Nanobody variants against a DUF2922 domain-containing protein from Dialister

The most distinctive residue of this site is a strand valine on the target, which the starting nanobody touches with both its framework and its CDR3 loop. The target is a DUF2922 domain-containing protein from Dialister, possibly a single domain of it. All structures here are computed, and each outcome is a prediction judged at the interface, not a measurement.

Target sequence: MKNLALVFKTNSKSTMTITLANPRDNVTLDEVKAAAAKMIPVLVTSAGADVTGLEKATVITTSEEELA

Starting nanobody (VHH): QLQLQESGPGLVKPSETLSLTCTVSGGSIGGGGHYWGWIRQPPGKGLEWIGHIEHSGSTDYNPSLENRVTISVDTSKNQFSLKLSSVTAADTAVYYCARGPGGIKYDYGFAFIYRGQGTLVTVSS

Here is the predicted structure of the unmutated complex.
């Protein structure tokens, strides 16, 4: 299973993370940066901090194997 | 065209419950695929996420408010609501209802793509 985690920096010490399930296999960093830039002006945080940029983007692959 | 309209009392006394309703037109809550949220802006401060709800009734709340917040949805009336209990002067703000993409996990926040015009709620004796 793959998830795409987008970590956004704020004008405070905190970050805001958005996780999308099942990203495209061929998604590029440039595509992610472009999408993130469109999200920044519409994000609202629990602390009332402004979102200022994308800090990192990570594809997380999780696998589980049952030992038999 | 999607429209969101806040309604409710503009003045609430301290310790009482703030109650707002958002009426949705030009779109349907019951179809899924969206989060329906409440945000607020205290005077001179930034936007603060209060919480959001899916058409199913599943909620997610700002941890700093979760003990006082209830968000509910009535898909038959195409409305969702906010109740914030035990209000103080710190709860004075412009309150907005909003819609954003569902199927995304937000780490305590919300992407508001569409929002209402906002309604000022003043907490005062």
């Amino acid at each position: 299973m793959k998830n795409l985690a987008l970590v956004f920096k704020t004008n405070s010490k905190s970050t805001m993370t958005i996780t999308l399930a099942n990203p495209r296999d061929n998604v590029t960093l440039d595509e992610v940066k472009a999408a993130a830039a469109k999200m920044i002006p519409v994000l609202v945080t629990s602390a009332g901090a402004d979102v200022t940029g994308l800090e990192k983007a990570t594809v997380i692959t999780t696998s589980e194997e049952e030992l038999a | 065209q999607l429209q969101l309209q806040e309604s409710g009392p503009g003045l609430v006394k301290p310790s009482e419950t703030l109650s707002l309703t958002c009426t949705v037109s030009g779109g349907s809550i019951g179809g899924g695929g969206h989060y329906w949220g409440w945000i607020r802006q205290p005077p001179g401060k930034g936007l603060e996420w209060i919480g959001h709800i899916e058409h199913s009734g599943s909620t997610d709340y700002n941890p700093s408010l979760e003990n006082r917040v209830t968000i509910s949805v009535d898909t038959s009336k195409n409305q969702f609501s906010l109740k914030l209990s035990s209000v103080t002067a710190a709860d004075t703000a412009v309150y907005y209802c909003a819609r954003g993409p569902g199927g995304i996990k937000y780490d305590y926040g919300f992407a508001f793509i569409y929002r209402g015009q906002g309604t000022l709620v003043t907490v005062s004796s």

Numbering is sequential along each chain and follows no antibody scheme. That valine is target Val44, and binder Ile39, Leu47, Trp49 and Phe112 gather around it. CDR3 also pairs with the target backbone to backbone: binder Lys105, Asp107, Tyr108, Phe110 and Phe112 hydrogen-bond to target Thr19, Thr17, Ser46, Val44 and Val42, respectively. Each step edits the binder and is compared with the baseline, meaning the best design so far.

1. Tyrosine in place of Ala111, in CDR3, is predicted to be very harmful. The alanine only grazes target Val42 and Leu43, and with tyrosine the complex cannot be modelled reliably. A long, rigid ring may be more than this spot can hold.

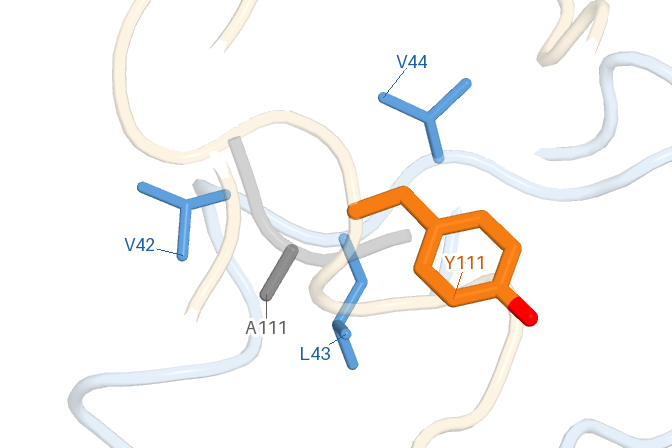
Tyrosine (orange) in place of Ala111 (gray), overlaid on the baseline pose, with target Val42, Leu43 and Val44 (blue). The close-ups each come from a single predicted structure, whose polar contacts are dashed; some don't hold up in repeat predictions, and the text doesn't count them.

2. With leucine in place of CDR3's Phe110, predicted affinity decreases sharply. Phe110 bonds to target Val44 through its backbone, which leucine could also do, yet no convincing binding mode emerges. Perhaps a ring of this size helps shape the loop.

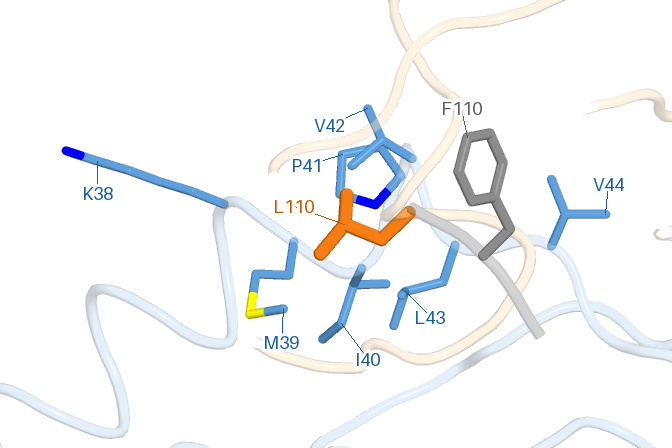
Leucine in place of Phe110, overlaid on the baseline pose near target Val42, Leu43 and Val44.

3. Tryptophan in place of Lys105, earlier in CDR3, is predicted to be severely damaging. The lysine pairs with the backbone of target Thr19, whereas the variant has no dependable placement. The bulky indole may interfere with that pairing.

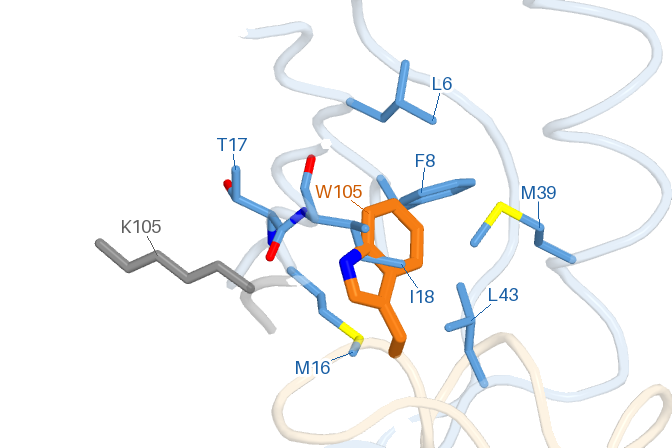
Tryptophan in place of Lys105, overlaid on the baseline pose near target Met16, Thr17 and Ile18.

4. Phenylalanine in place of Tyr108, together with aspartate in place of Ala111, is predicted to be very harmful. The original residues bond to target Ser46 and brush target Val42 and Leu43, respectively; the new contacts are too uncertain to read. A charge beside hydrophobic residues could be costly, but this step cannot separate the edits.

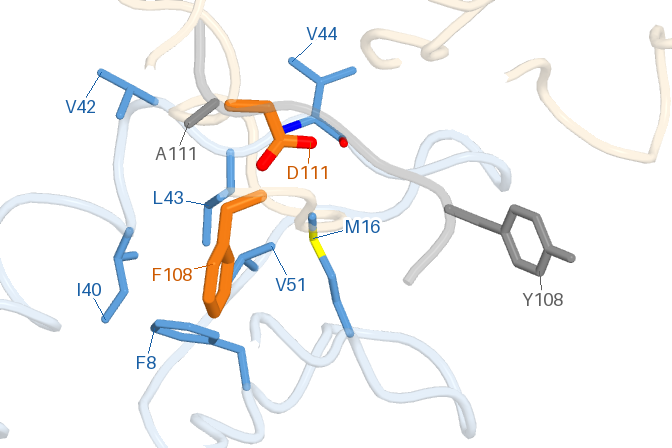
Phenylalanine in place of Tyr108 and aspartate in place of Ala111, overlaid on the baseline pose near target Met16, Val42 and Leu43.

5. Leucine in place of Gly109, in mid-CDR3, greatly decreases predicted affinity. The glycine lies lightly against target Met16, Val44 and Thr45, and the variant finds no settled position. There is probably little room for a side chain here.

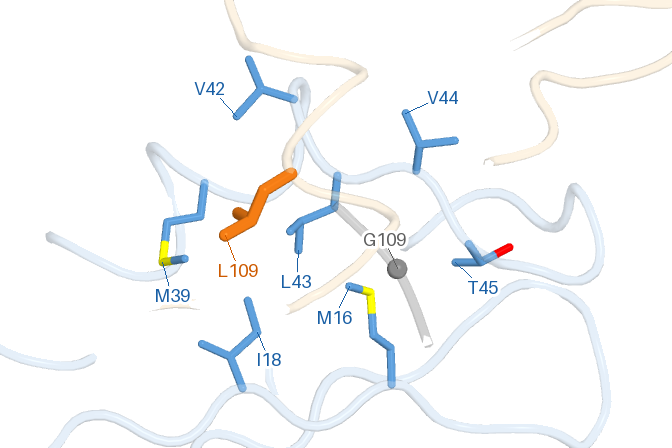
Leucine in place of Gly109, overlaid on the baseline pose near target Met16, Val44 and Thr45.

6. Phenylalanine in place of Tyr108, now alone, is predicted to be severely damaging. No trustworthy complex results, so the loss in step 4 need not come from the aspartate. Tyr108 holds target Ser46 through its backbone, which does not explain why removing a hydroxyl costs so much.

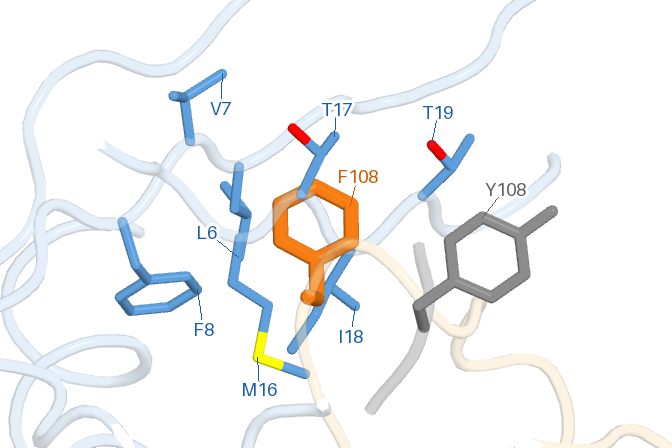
Phenylalanine in place of Tyr108, overlaid on the baseline pose near target Met16, Thr17 and Ile18.

7. Tyrosine in place of Phe110, with leucine in place of Ile113, is predicted to be strongly advantageous, and both CDR3 edits enter the baseline. Tyr110 keeps the backbone bond to target Val44, while Leu113 rests against target Val42, which isoleucine hardly reached. Binder Arg115 gains a hydrogen bond to that same Val42's backbone, and Lys105 now leans on target Thr19. In exchange, binder Trp49 and Asp107 stop packing against target Val44 and Thr17. Leucine's different branching may suit the hydrophobic surface, but the credit belongs to the pair.

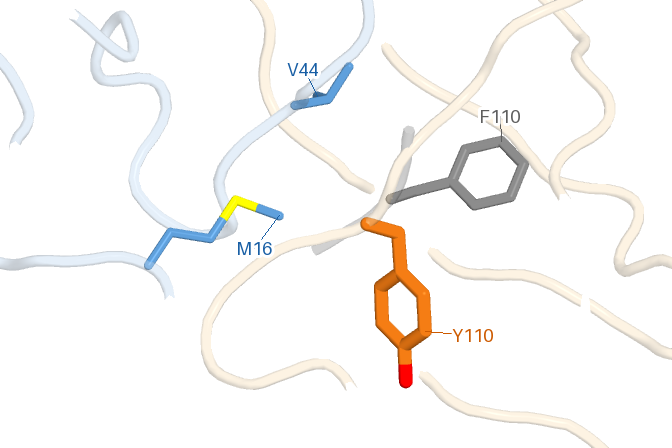
Tyrosine in place of Phe110, with target Met16 and Val44.

8. With tryptophan in place of Tyr110 and phenylalanine in place of Leu113, predicted affinity decreases steeply. The baseline's backbone bond to target Val44 and packing against target Val42 give way to an uncertain arrangement. Both side chains grow, and either might crowd the interface.

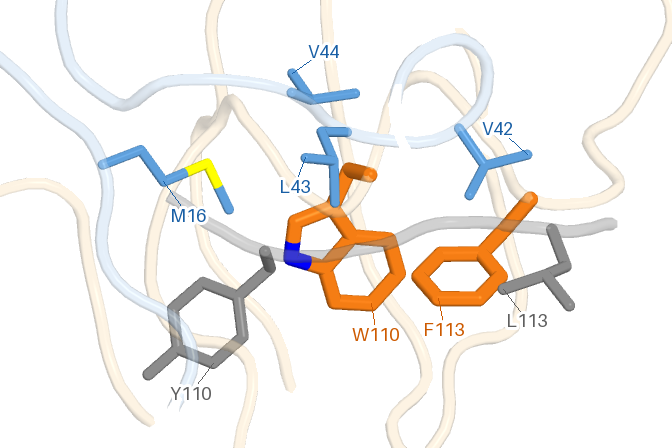
Tryptophan in place of Tyr110 and phenylalanine in place of Leu113, overlaid on the baseline pose near target Val42 and Val44.

9. Arginine in place of both Tyr106 and Tyr110 is predicted to be very harmful. These CDR3 tyrosines contact target Ile18 and Val44, respectively, and the variant cannot be placed with confidence. Two positive charges plausibly suit this hydrophobic patch poorly, though either edit could be responsible.

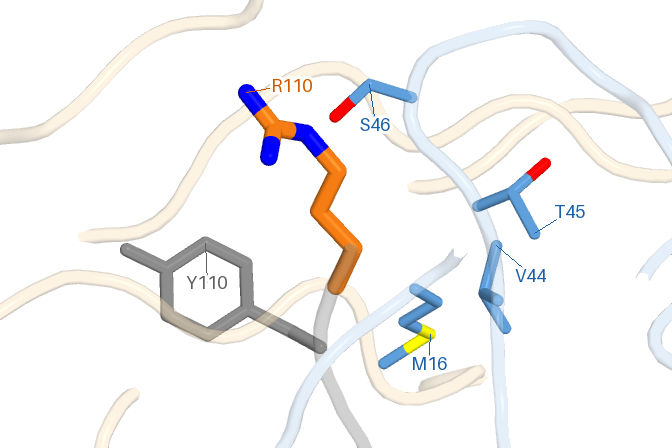
Arginine in place of Tyr110, overlaid on the baseline pose near target Met16, Val44 and Ser46.

10. Glycine in place of Tyr108 is predicted to be helpful and is carried forward. The backbone pairing with target Ser46 survives, although a second hydrogen bond to that serine goes. No new contact explains the gain. Glycine may let the loop bend more comfortably, an option that phenylalanine would not offer.

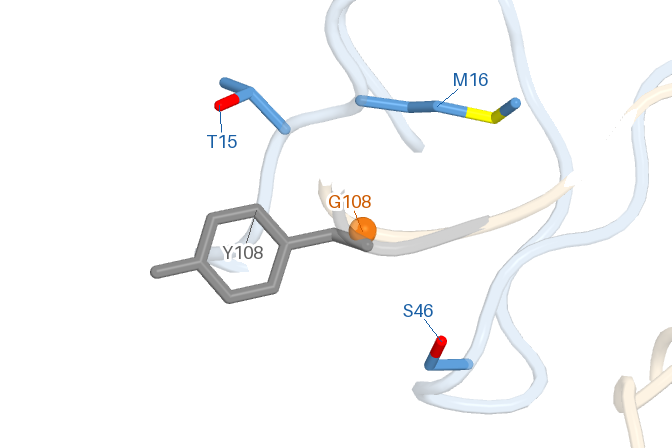
Glycine in place of Tyr108, with target Thr15, Met16 and Ser46.

11. Tryptophan in place of Tyr106 is predicted to be severely damaging. Tyrosine sits against target Ile18, and tryptophan reaches target Met16 and Leu43 as well. Binder Ile104 also picks up target Ile18, while Lys105 loses its packing against target Thr19. The larger ring may displace the loop, so touching more residues need not mean a better fit.

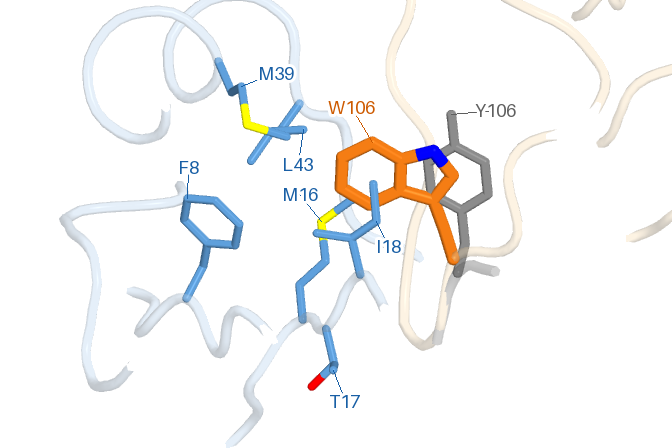
Tryptophan in place of Tyr106, with target Met16, Ile18 and Leu43.

12. Threonine in place of Gly109 brings a large decrease in predicted affinity. Glycine skims target Met16 and the stretch from Val44 to Ser46, while threonine yields no reliable complex. Even a small branched side chain seems too much.

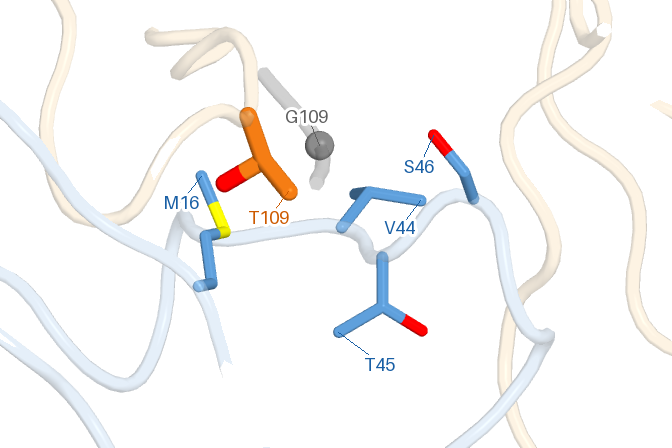
Threonine in place of Gly109, overlaid on the baseline pose near target Met16, Val44, Thr45 and Ser46.

13. Leucine in place of Ala111 is predicted to be harmless, with no clear gain, so alanine stays. Faint contacts become real packing against target Met39, Val42 and Leu43, while binder Asn62 stops packing against target Ser46. These changes may cancel. The position apparently accepts an aliphatic side chain more readily than tyrosine.

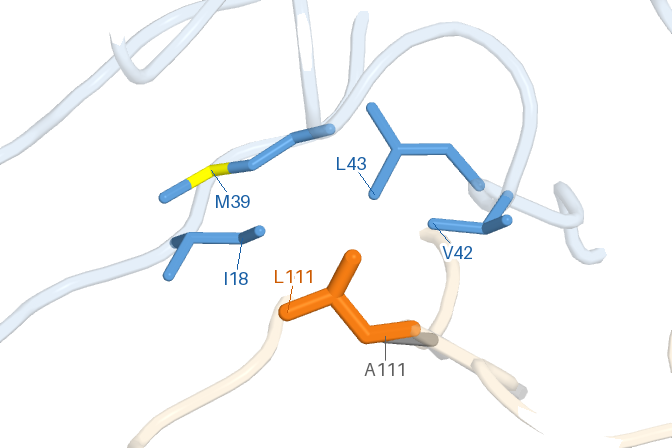
Leucine in place of Ala111, with target Met39, Val42 and Leu43.

14. With tyrosine in place of Glu54, in CDR2, predicted affinity increases, and the edit joins the baseline. Neither residue touches the target consistently, and the only contact change is that binder Asn62 no longer packs against target Ser46. The contacts do not explain this gain, which may be indirect.

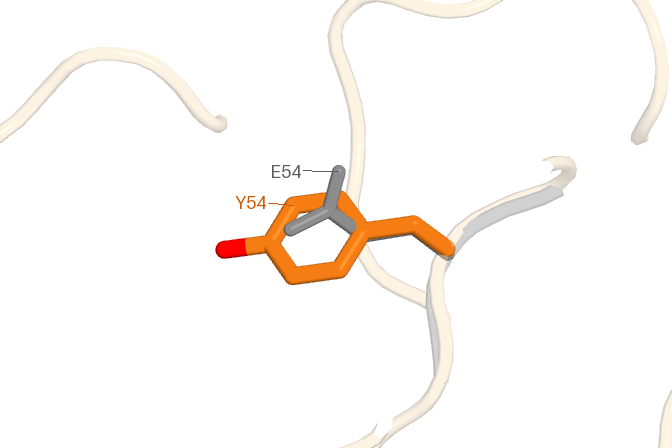
Tyrosine in place of Glu54, with no target residue near enough to draw.

15. Phenylalanine in place of Asp107, in CDR3, is predicted to be very harmful. The backbone bond to target Thr17 remains, and the ring adds packing there. However, binder Lys105 no longer leans on target Thr19, and Arg115 loses its bond to target Val42, suggesting that the local gain disturbs both ends of the loop.

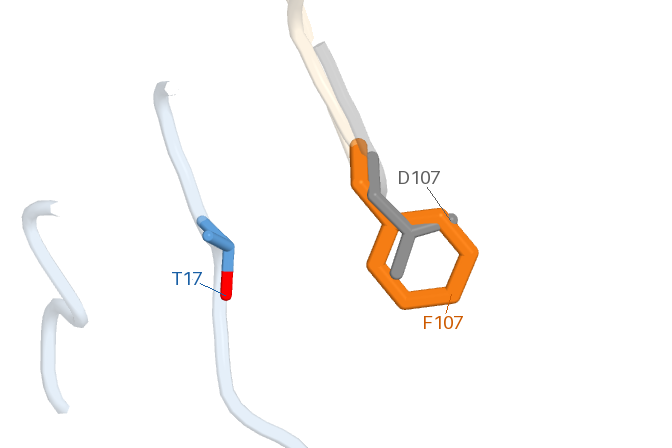
Phenylalanine in place of Asp107, with target Thr17.

16. Serine in place of Lys105 is predicted to be tolerated, leaving the baseline unchanged. Serine keeps the backbone bond to target Thr19 but gives up the packing against it. Neither lysine's length nor its charge appears essential.

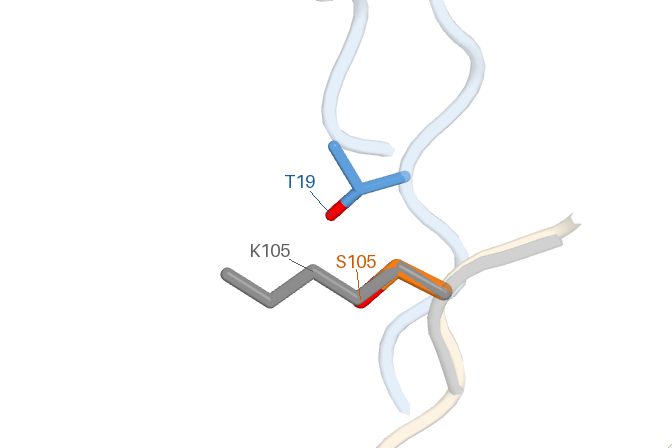
Serine in place of Lys105, with target Thr19.

17. Arginine in place of Lys105 leaves predicted affinity about the same, and lysine stays. Both long, positive residues bond to the backbone of target Thr19 and lie against it, as expected of a conservative edit.

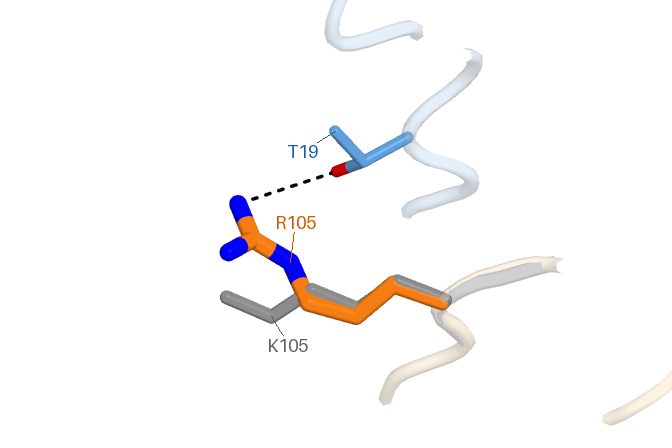
Arginine in place of Lys105, with target Thr19.

18. Aspartate in place of Gly109 is predicted to be severely damaging. Glycine's light contacts with target Met16 and Val44 to Ser46 give way to an unresolved binding mode. Hydrophobic, polar and charged replacements all fare badly, which points to limited space or a backbone shape that favors glycine.

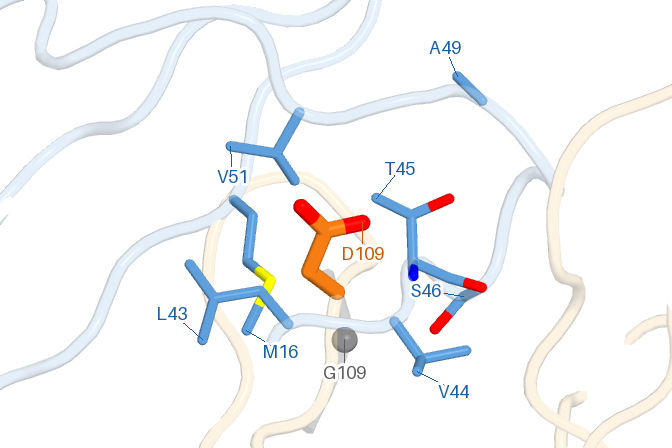
Aspartate in place of Gly109, overlaid on the baseline pose near target Met16, Val44, Thr45 and Ser46.

19. With tyrosine in place of Asp107 and threonine in place of Gly109, predicted affinity decreases sharply. The model is too uncertain to show whether the bond to target Thr17 or the close approach to target Val44 survives. Threonine alone is damaging in step 12, so the tyrosine's share is unknown.

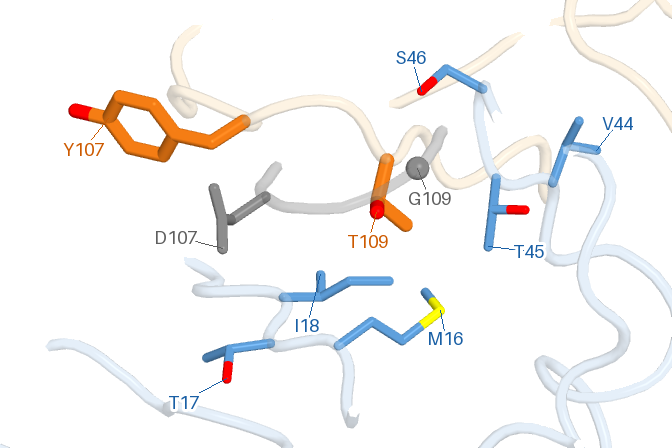
Tyrosine in place of Asp107 and threonine in place of Gly109, with target Met16, Thr17 and Val44.

The best design is the baseline from step 14, carrying Tyr54, Gly108, Tyr110 and Leu113. Its predicted binding is far better than that of the start, and its interface is modelled with confidence.

Final nanobody: QLQLQESGPGLVKPSETLSLTCTVSGGSIGGGGHYWGWIRQPPGKGLEWIGHIYHSGSTDYNPSLENRVTISVDTSKNQFSLKLSSVTAADTAVYYCARGPGGIKYDGGYAFLYRGQGTLVTVSS

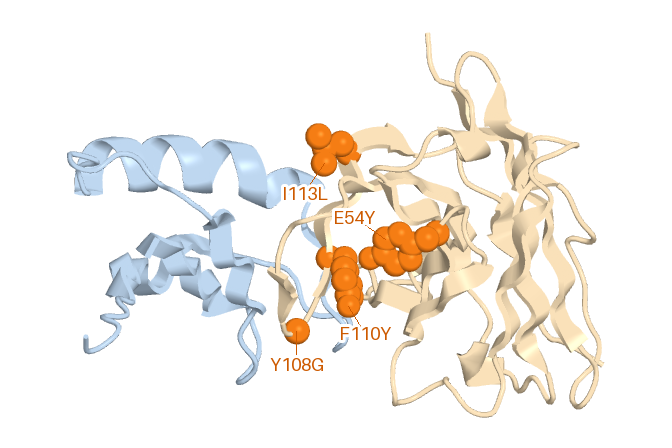
The whole final complex, with the target pale blue, the binder pale orange and side chains that differ from the start as orange spheres.

The predictions favor a binder whose CDR3 backbone pairs with two stretches of the target: positions 105 and 107 with target Thr19 and Thr17, and positions 108, 110 and 112 with target Ser46, Val44 and Val42. Hydrophobic packing surrounds these bonds. Binder Ile39, Leu47 and Phe112 cover target Val44, while Ile104, Tyr106 and Leu113 meet target Leu20, Ile18 and Val42. The framework adds hydrogen bonds through Gly46, Trp49, Asn62 and Arg115.

For binder side chains, the predictions favor glycine at 108 and 109, tyrosine at 54 and 106, aspartate at 107, and Tyr110 together with Leu113. Position 105 accepts lysine, arginine or serine, and 111 accepts alanine or leucine. They argue against a side chain at 109, tryptophan at 105 or 106, phenylalanine at 107 or 108, leucine at 110 and tyrosine at 111. They also disfavor enlarging 110 and 113 together, or putting arginine at both 106 and 110. Added bulk appears acceptable only where the loop can still lie comfortably along the target's backbone.